The target was Structural protein 7.

Target sequence: MLYEYVATYGDKYRIDSFKGHRELRKDHLELLQGKVYYNSKNTLRIETTLLYEVGQFVSIGGYPYGGRKFRLLELSITDNPVLDKAEIISRKVKNDN

Starting minibinder sequence: ELKAVAYQVIAEHSDYIFRAMLEVKVPGNKPHYPIYLTDKNDDDYTVVVYEKNGEVKVVMRKT

Computed backbone of the complex, before any changes:
């Protein structure tokens, strides 16, 4: 079953629109099954078979460049600690109507 | 000690542009240290320094 999530990443940085996808990881280390896409100004979209609840903490992986801009290399799931109050805010099942 | 290994990794990759190092706290485990680097071709890399089963691990991936 494929899930689609939307996640916020706080307001400290801005991630501009990007082509393709980025990796989904755990704690910036373990590669997870999933793809991370640009969604909107302050949100990212995650497609994965992994099940998460709304409120699951996330952390943007990458580095700042030029002011408030951030080059996203991966988006990580984390259980602890709390990272920038970034979290999953919605879940949809892609194929269950 | 693990952080000292991370600084040594940064020094060993002096031909890369150092972008950032994080300290990722994981309850019940020692921190992980992701290091973000860019080579001269503008390709991005991540090196993660962590401990597994008492052994220091250093893994590098092209992003």
């Amino acid at each position: 079953m494929l899930y689609e999530y939307v996640a916020t990443y706080g307001d400290k940085y801005r991630i501009d629109s990007f082509k393709g996808h980025r990796e989904l990881r755990k704690d910036h280390l373990e590669l997870l099954q999933g793809k991370v896409y640009y969604n909107s100004k302050n949100t990212l979209r995650i497609e994965t078979t992994l099940l998460y609840e709304v409120g699951q903490f996330v952390s943007i992986g990458g580095y700042p460049y030029g002011g408030r801009k951030f080059r996203l290399l991966e988006l990580s799931i984390t259980d602890n600690p709390v990272l920038d109050k970034a979290e999953i805010i919605s879940r949809k099942v892609k194929n269950d109507n | 000690e693990l952080k000292a290994v991370a600084y040594q990794v940064i020094a060993e990759h002096s031909d890369y542009i150092f972008r950032a190092m994080l300290e990722v706290k994981v309850p019940g485990n020692k921190p992980h240290y992701p290091i973000y680097l860019t080579d001269k071709n503008d390709d991005d890399y991540t090196v993660v320094v962590y401990e597994k089963n008492g052994e220091v691990k250093v893994v590098m991936r092209k992003t």

Every structure, gain, loss and tie described here was computed rather than measured.

The first trial made the change Y36S in the starting design, which served as the initial baseline. Y36, on the binder's second strand, lay against the target's G61, G62 and L73. Predicted binding deteriorated sharply, and the variant could not be placed on the target with confidence. Glycines leave backbone exposed for a flat ring to cover, and serine was probably too small to do so.

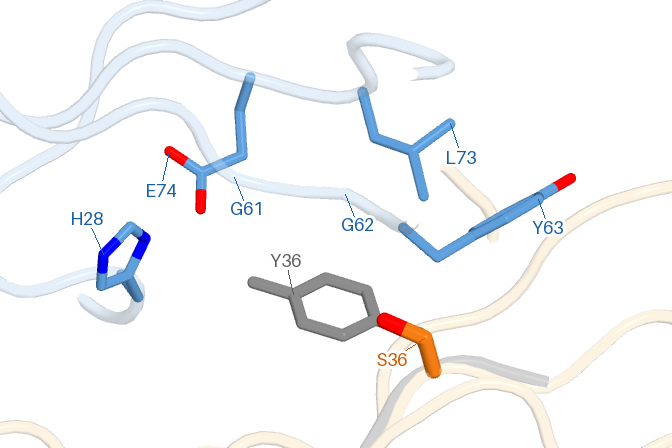
Y36S overlaid on the baseline pose, with the old side chain in gray, the new one in orange and target residues, including G61, G62 and L73, in blue. Throughout, dashed lines are the polar contacts of just the one model drawn; the text goes by what most predictions agree on, which may be fewer bonds.

The second trial, Y36L, replaced the same ring over the target's G61, G62 and L73 with leucine. This variant's computed affinity sank far below the baseline, again without a reliable bound structure. Hydrophobicity alone was apparently not enough, since leucine is nonpolar but lacks tyrosine's flat face, reach and hydroxyl.

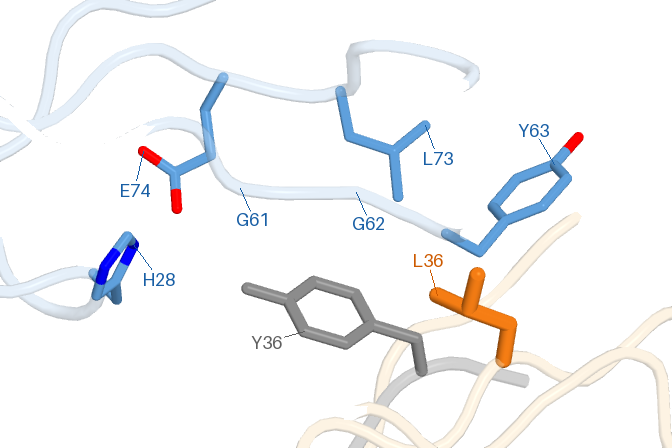
Y36L beside the target's G61, G62, L73 and E74.

The third trial made the change V26M in a binder loop, where valine touched the target's D27. The V26M form was predicted to grip the target about as tightly as the baseline, and it was not kept. Methionine still touched D27, although the binder's V24 no longer did. A longer nonpolar side chain seemed to have little to gain beside a charged residue.

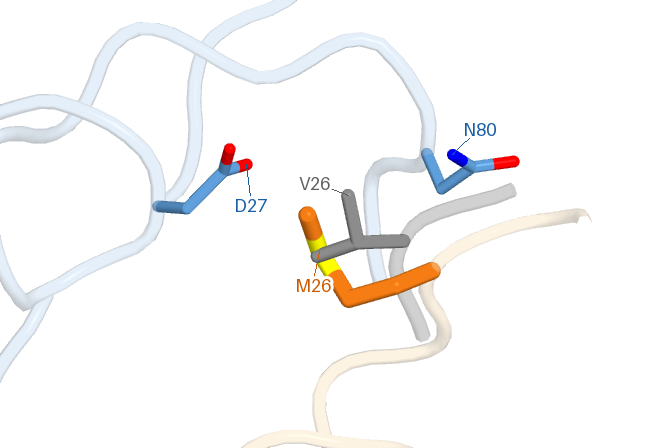
V26M with the target's D27 and N80.

The fourth trial tested R61Y on the binder's fourth strand. The arginine formed a salt bridge with the target's E74, hydrogen-bonded to the backbone of H28 and leaned on R25 despite their shared positive charge. Relative to the baseline, modelled affinity was lowered. No dependable pose emerged, but a broad, rigid ring may have fitted poorly where a flexible side chain had been.

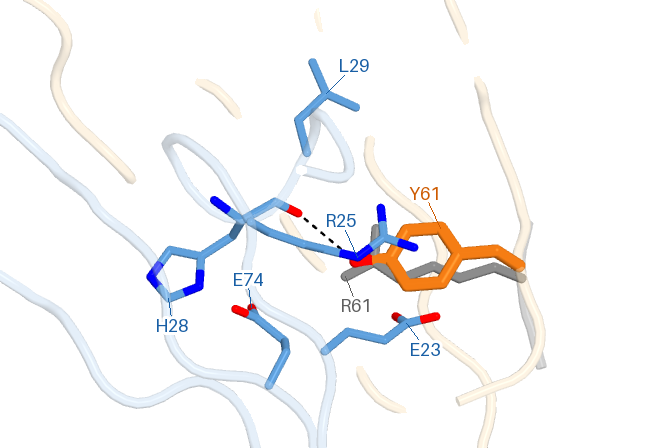
R61Y among the target's E23, R25, H28 and E74.

In the fifth trial, H32K replaced a second-strand histidine that only grazed the target's D27 and L29. Predicted binding moved steeply downward, and the variant's position on the target was uncertain. Such faint contacts did not explain so large a loss, though the compact ring may have helped shape this part of the binder.

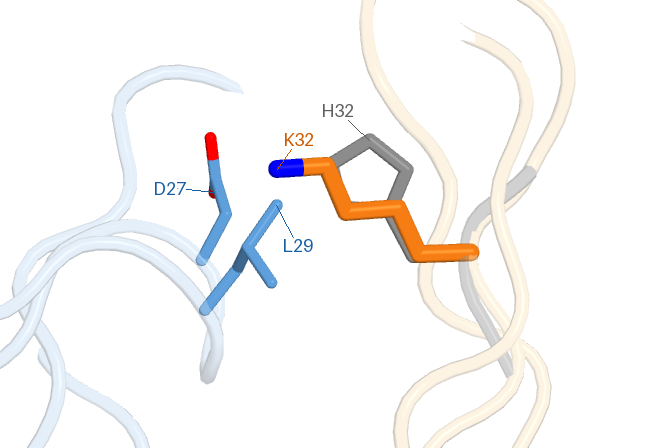
H32K overlaid on the baseline pose near the target's D27 and L29.

The sixth trial combined L22H and K25V. The binder's L22, on the first strand, rested on the target's H28, while its loop residue K25 just brushed the target's N80. Binding deteriorated greatly in the prediction, which gave no trustworthy complex. Placing a more polar group against H28 may have been costly, but the effects of the two changes could not be separated.

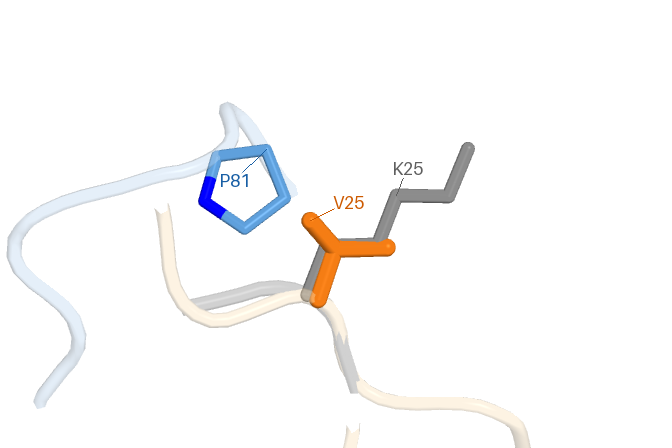
K25V overlaid on the baseline pose, with the target's P81.

The seventh trial made the change K25E alone, reversing the charge of the lysine that skimmed the target's N80. The variant's expected affinity stayed roughly level with the baseline, so the starting design remained in place. E25 lay against N80 and made a backbone hydrogen bond with it, while the binder's V24 lost contact with the target's D27. Charge at this loop position seemed to matter little.

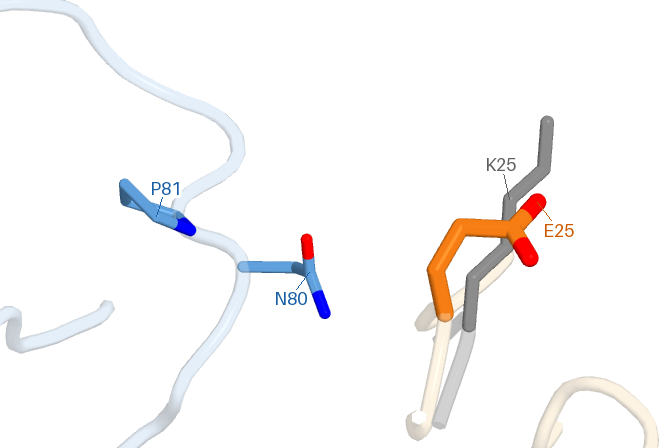
K25E next to the target's N80 and P81.

The eighth trial, R61Q, replaced the arginine that paired with the target's E74, bonded to the H28 backbone and sat against R25. The R61Q form was predicted to hold the target more tightly, and it became the baseline. Q61 gave up those contacts and touched the target's E23 instead, and the binder's V24 lost its contact with D27. Neutral, flexible glutamine may have relieved enough repulsion from R25 to outweigh the lost salt bridge, without bringing tyrosine's bulk.

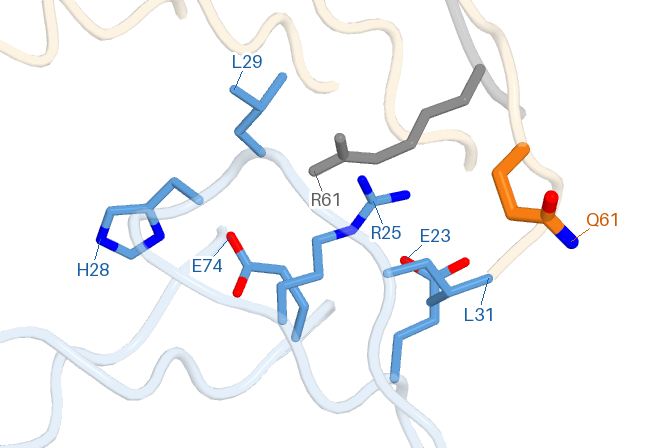
R61Q among the target's E23, R25, H28 and E74.

The ninth trial tested R19Y on the binder's first strand. R19 lay against the target's Y63 and hydrogen-bonded to it, close to the target's positively charged R71. Predicted affinity was lowered far beneath the baseline, and no reliable pose was found. Arginine's reach and bonding to Y63 probably mattered more than any repulsion from R71.

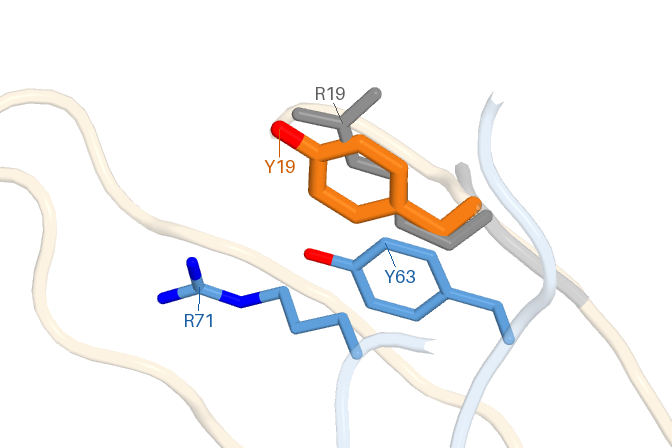
R19Y with the target's Y63 and R71.

The tenth trial, T38F, changed a second-strand threonine that also hydrogen-bonded to the target's Y63. Computed binding moved a long way downward, leaving the bound arrangement in doubt. Phenylalanine has no hydroxyl to make that bond, and its ring may also have crowded Y63.

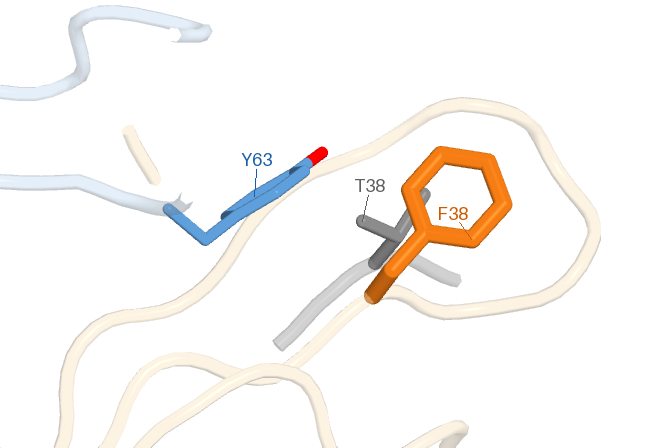
T38F beside the target's Y63.

The eleventh trial paired R19I with Y45N. The binder's R19 touched and bonded to the target's Y63 near R71, whereas its third-strand Y45 scarcely reached the target's L73. Modelled binding deteriorated severely, with no convincing placement on the target. That agreed with a need for arginine at position 19, although asparagine, which is poorly suited to strands, could have contributed.

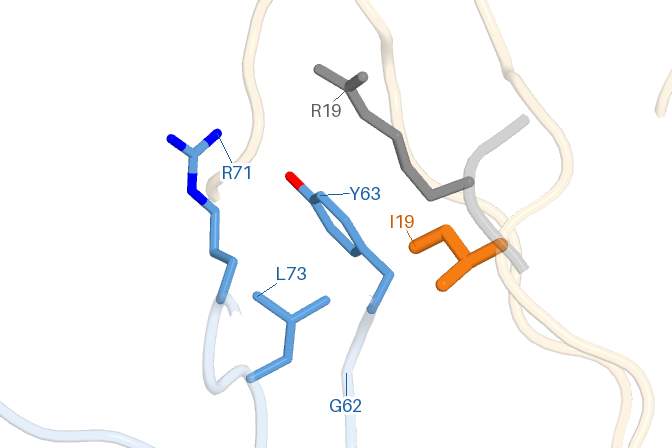
R19I overlaid on the baseline pose near the target's Y63, R71 and L73.

The twelfth trial combined Y36S and T63D. In this baseline, the binder's Y36 covered the target's G61, G62 and L73 and hydrogen-bonded to E74, while the binder's terminal T63 touched L73. The variant's predicted affinity fell far below the baseline, and its pose was unresolved. Y36S had been very damaging on its own, so the trial said little about the aspartate beyond its failure to compensate.

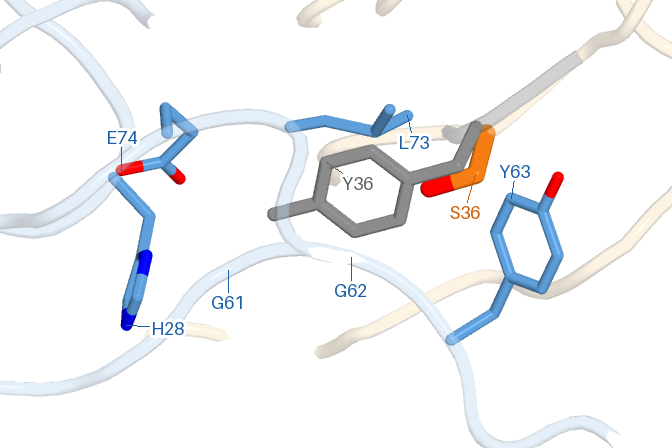
Y36S overlaid on the baseline pose, with the target's G61, G62, L73 and E74.

The thirteenth trial made the changes N29R and Q61R. The binder's loop residue N29 had no consistent contact with the target, and Q61 touched the target's E23. This form was predicted to grip the target more tightly, and both changes entered the baseline. R29 made no lasting contact either. The restored R61 was still near the target's R25, but now formed a salt bridge with E23 and touched L31.

The new baseline differed from the start only by N29R, which indirectly suggested a benefit from that change. Contacts at position 29 did not explain it, though a longer-range electrostatic effect was possible.

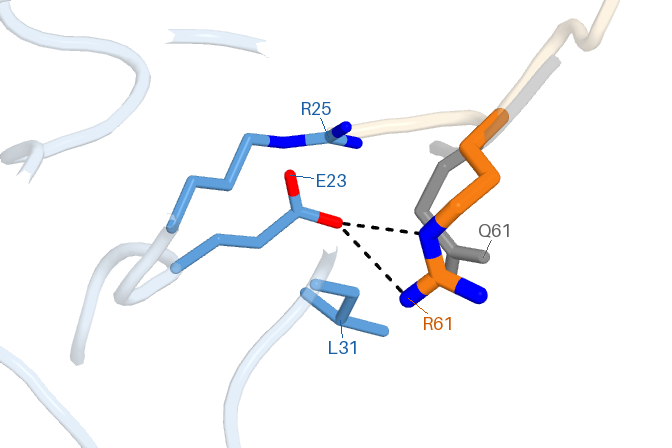
Q61R with the target's E23, R25 and L31.

The fourteenth trial tested T63V at the binder's C terminus, where threonine now rested against the target's E23. Relative to the baseline, predicted affinity was raised substantially, and the change was carried forward. V63 settled against the target's R22 and L73. Elsewhere, the binder's T46 came to touch and hydrogen-bond with the target's R25, and its R19 again lay near the target's R71. Valine keeps threonine's branched shape but has a methyl in place of the hydroxyl, which probably suited L73 and the nonpolar stem of R22.

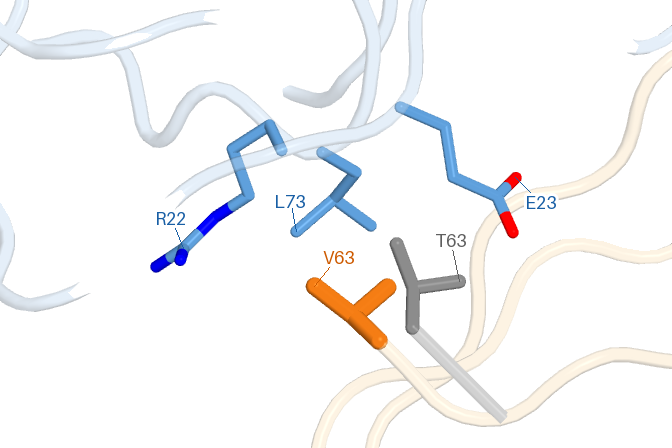
T63V among the target's R22, E23 and L73.

The fifteenth trial combined D44W and R61T. The binder's third-strand D44 hydrogen-bonded to the target's Y63 and lay against Y63 and L73, while R61 formed its salt bridge with the target's E23 near R25. Predicted binding moved sharply downward, and the complex could not be modelled with confidence. Tryptophan may have crowded Y63, and threonine could not keep the salt bridge, but neither change was tested alone.

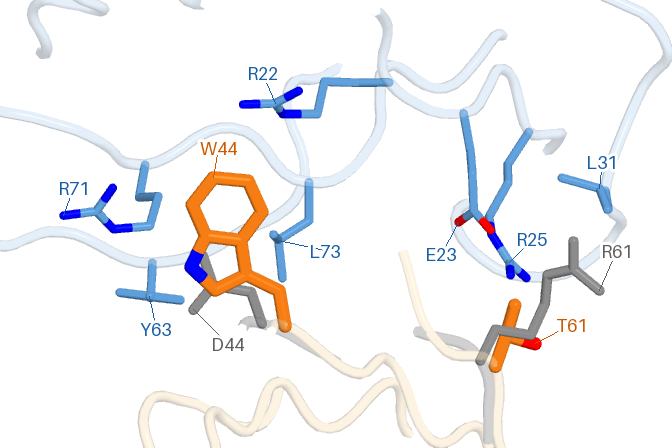
D44W and R61T with the target's E23, R25, Y63 and L73.

The sixteenth trial, V63P, replaced the valine lying against the target's R22 and L73. Computed binding deteriorated greatly. P63 kept the contact with L73 but not with R22. The binder's P34 also came away from the target's H28, and its T46 from the target's R25, although its P27 gained a contact with the target's N80. Proline's constrained backbone may have shifted how the binder sat, which would account for losses beyond the changed position.

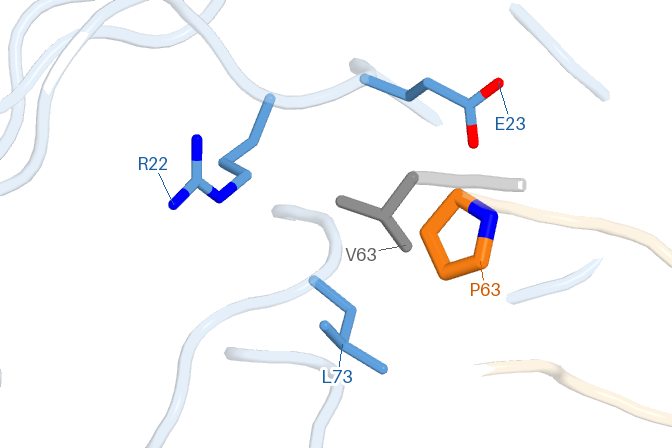
V63P beside the target's R22, E23 and L73.

The best design overall came from the fourteenth trial. It carried N29R and T63V, with position 61 back at its starting arginine. It was predicted to bind far better than the start, and its interface was modelled with confidence.

Final sequence: ELKAVAYQVIAEHSDYIFRAMLEVKVPGRKPHYPIYLTDKNDDDYTVVVYEKNGEVKVVMRKV

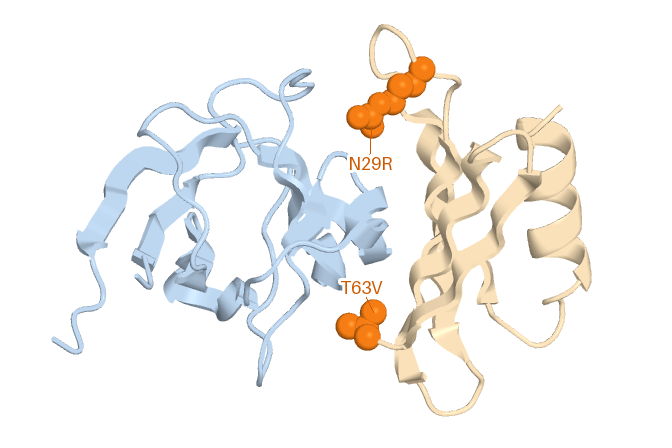
The whole final complex, with the target in pale blue, the binder in pale orange and the side chains changed by N29R and T63V as orange spheres.

Taken together, the predictions favored a binder with tyrosine at position 36, its ring covering the target's G61, G62 and L73 and its hydroxyl within reach of E74. Around the target's Y63, they favored arginine at binder position 19 and small hydrogen-bonding side chains at 38 and 44, although the evidence for D44 came from a paired change. Position 63 did best with nonpolar, branched valine against the target's R22 and L73. Position 61 suited flexible, polar glutamine or arginine near the target's E23 and R25, and arginine at 29 appeared helpful without a steady contact.

Other parts of the final interface were never varied alone, so their preferences remained less certain. The binder's L22, V24 and P34 gave nonpolar cover to the target's H28, and its V48 and Y50 did the same for the target's L29. Its T46 hydrogen-bonded to the target's R25, and its D42 formed a salt bridge with the target's R71. Among positions that were varied alone, H32 was worth keeping beside the target's D27 and L29, while the loop tolerated glutamate at 25 or methionine at 26. The predictions argued against serine or leucine at 36, lysine at 32, proline at 63, and aromatic rings at 19, 38, 61 and possibly 44.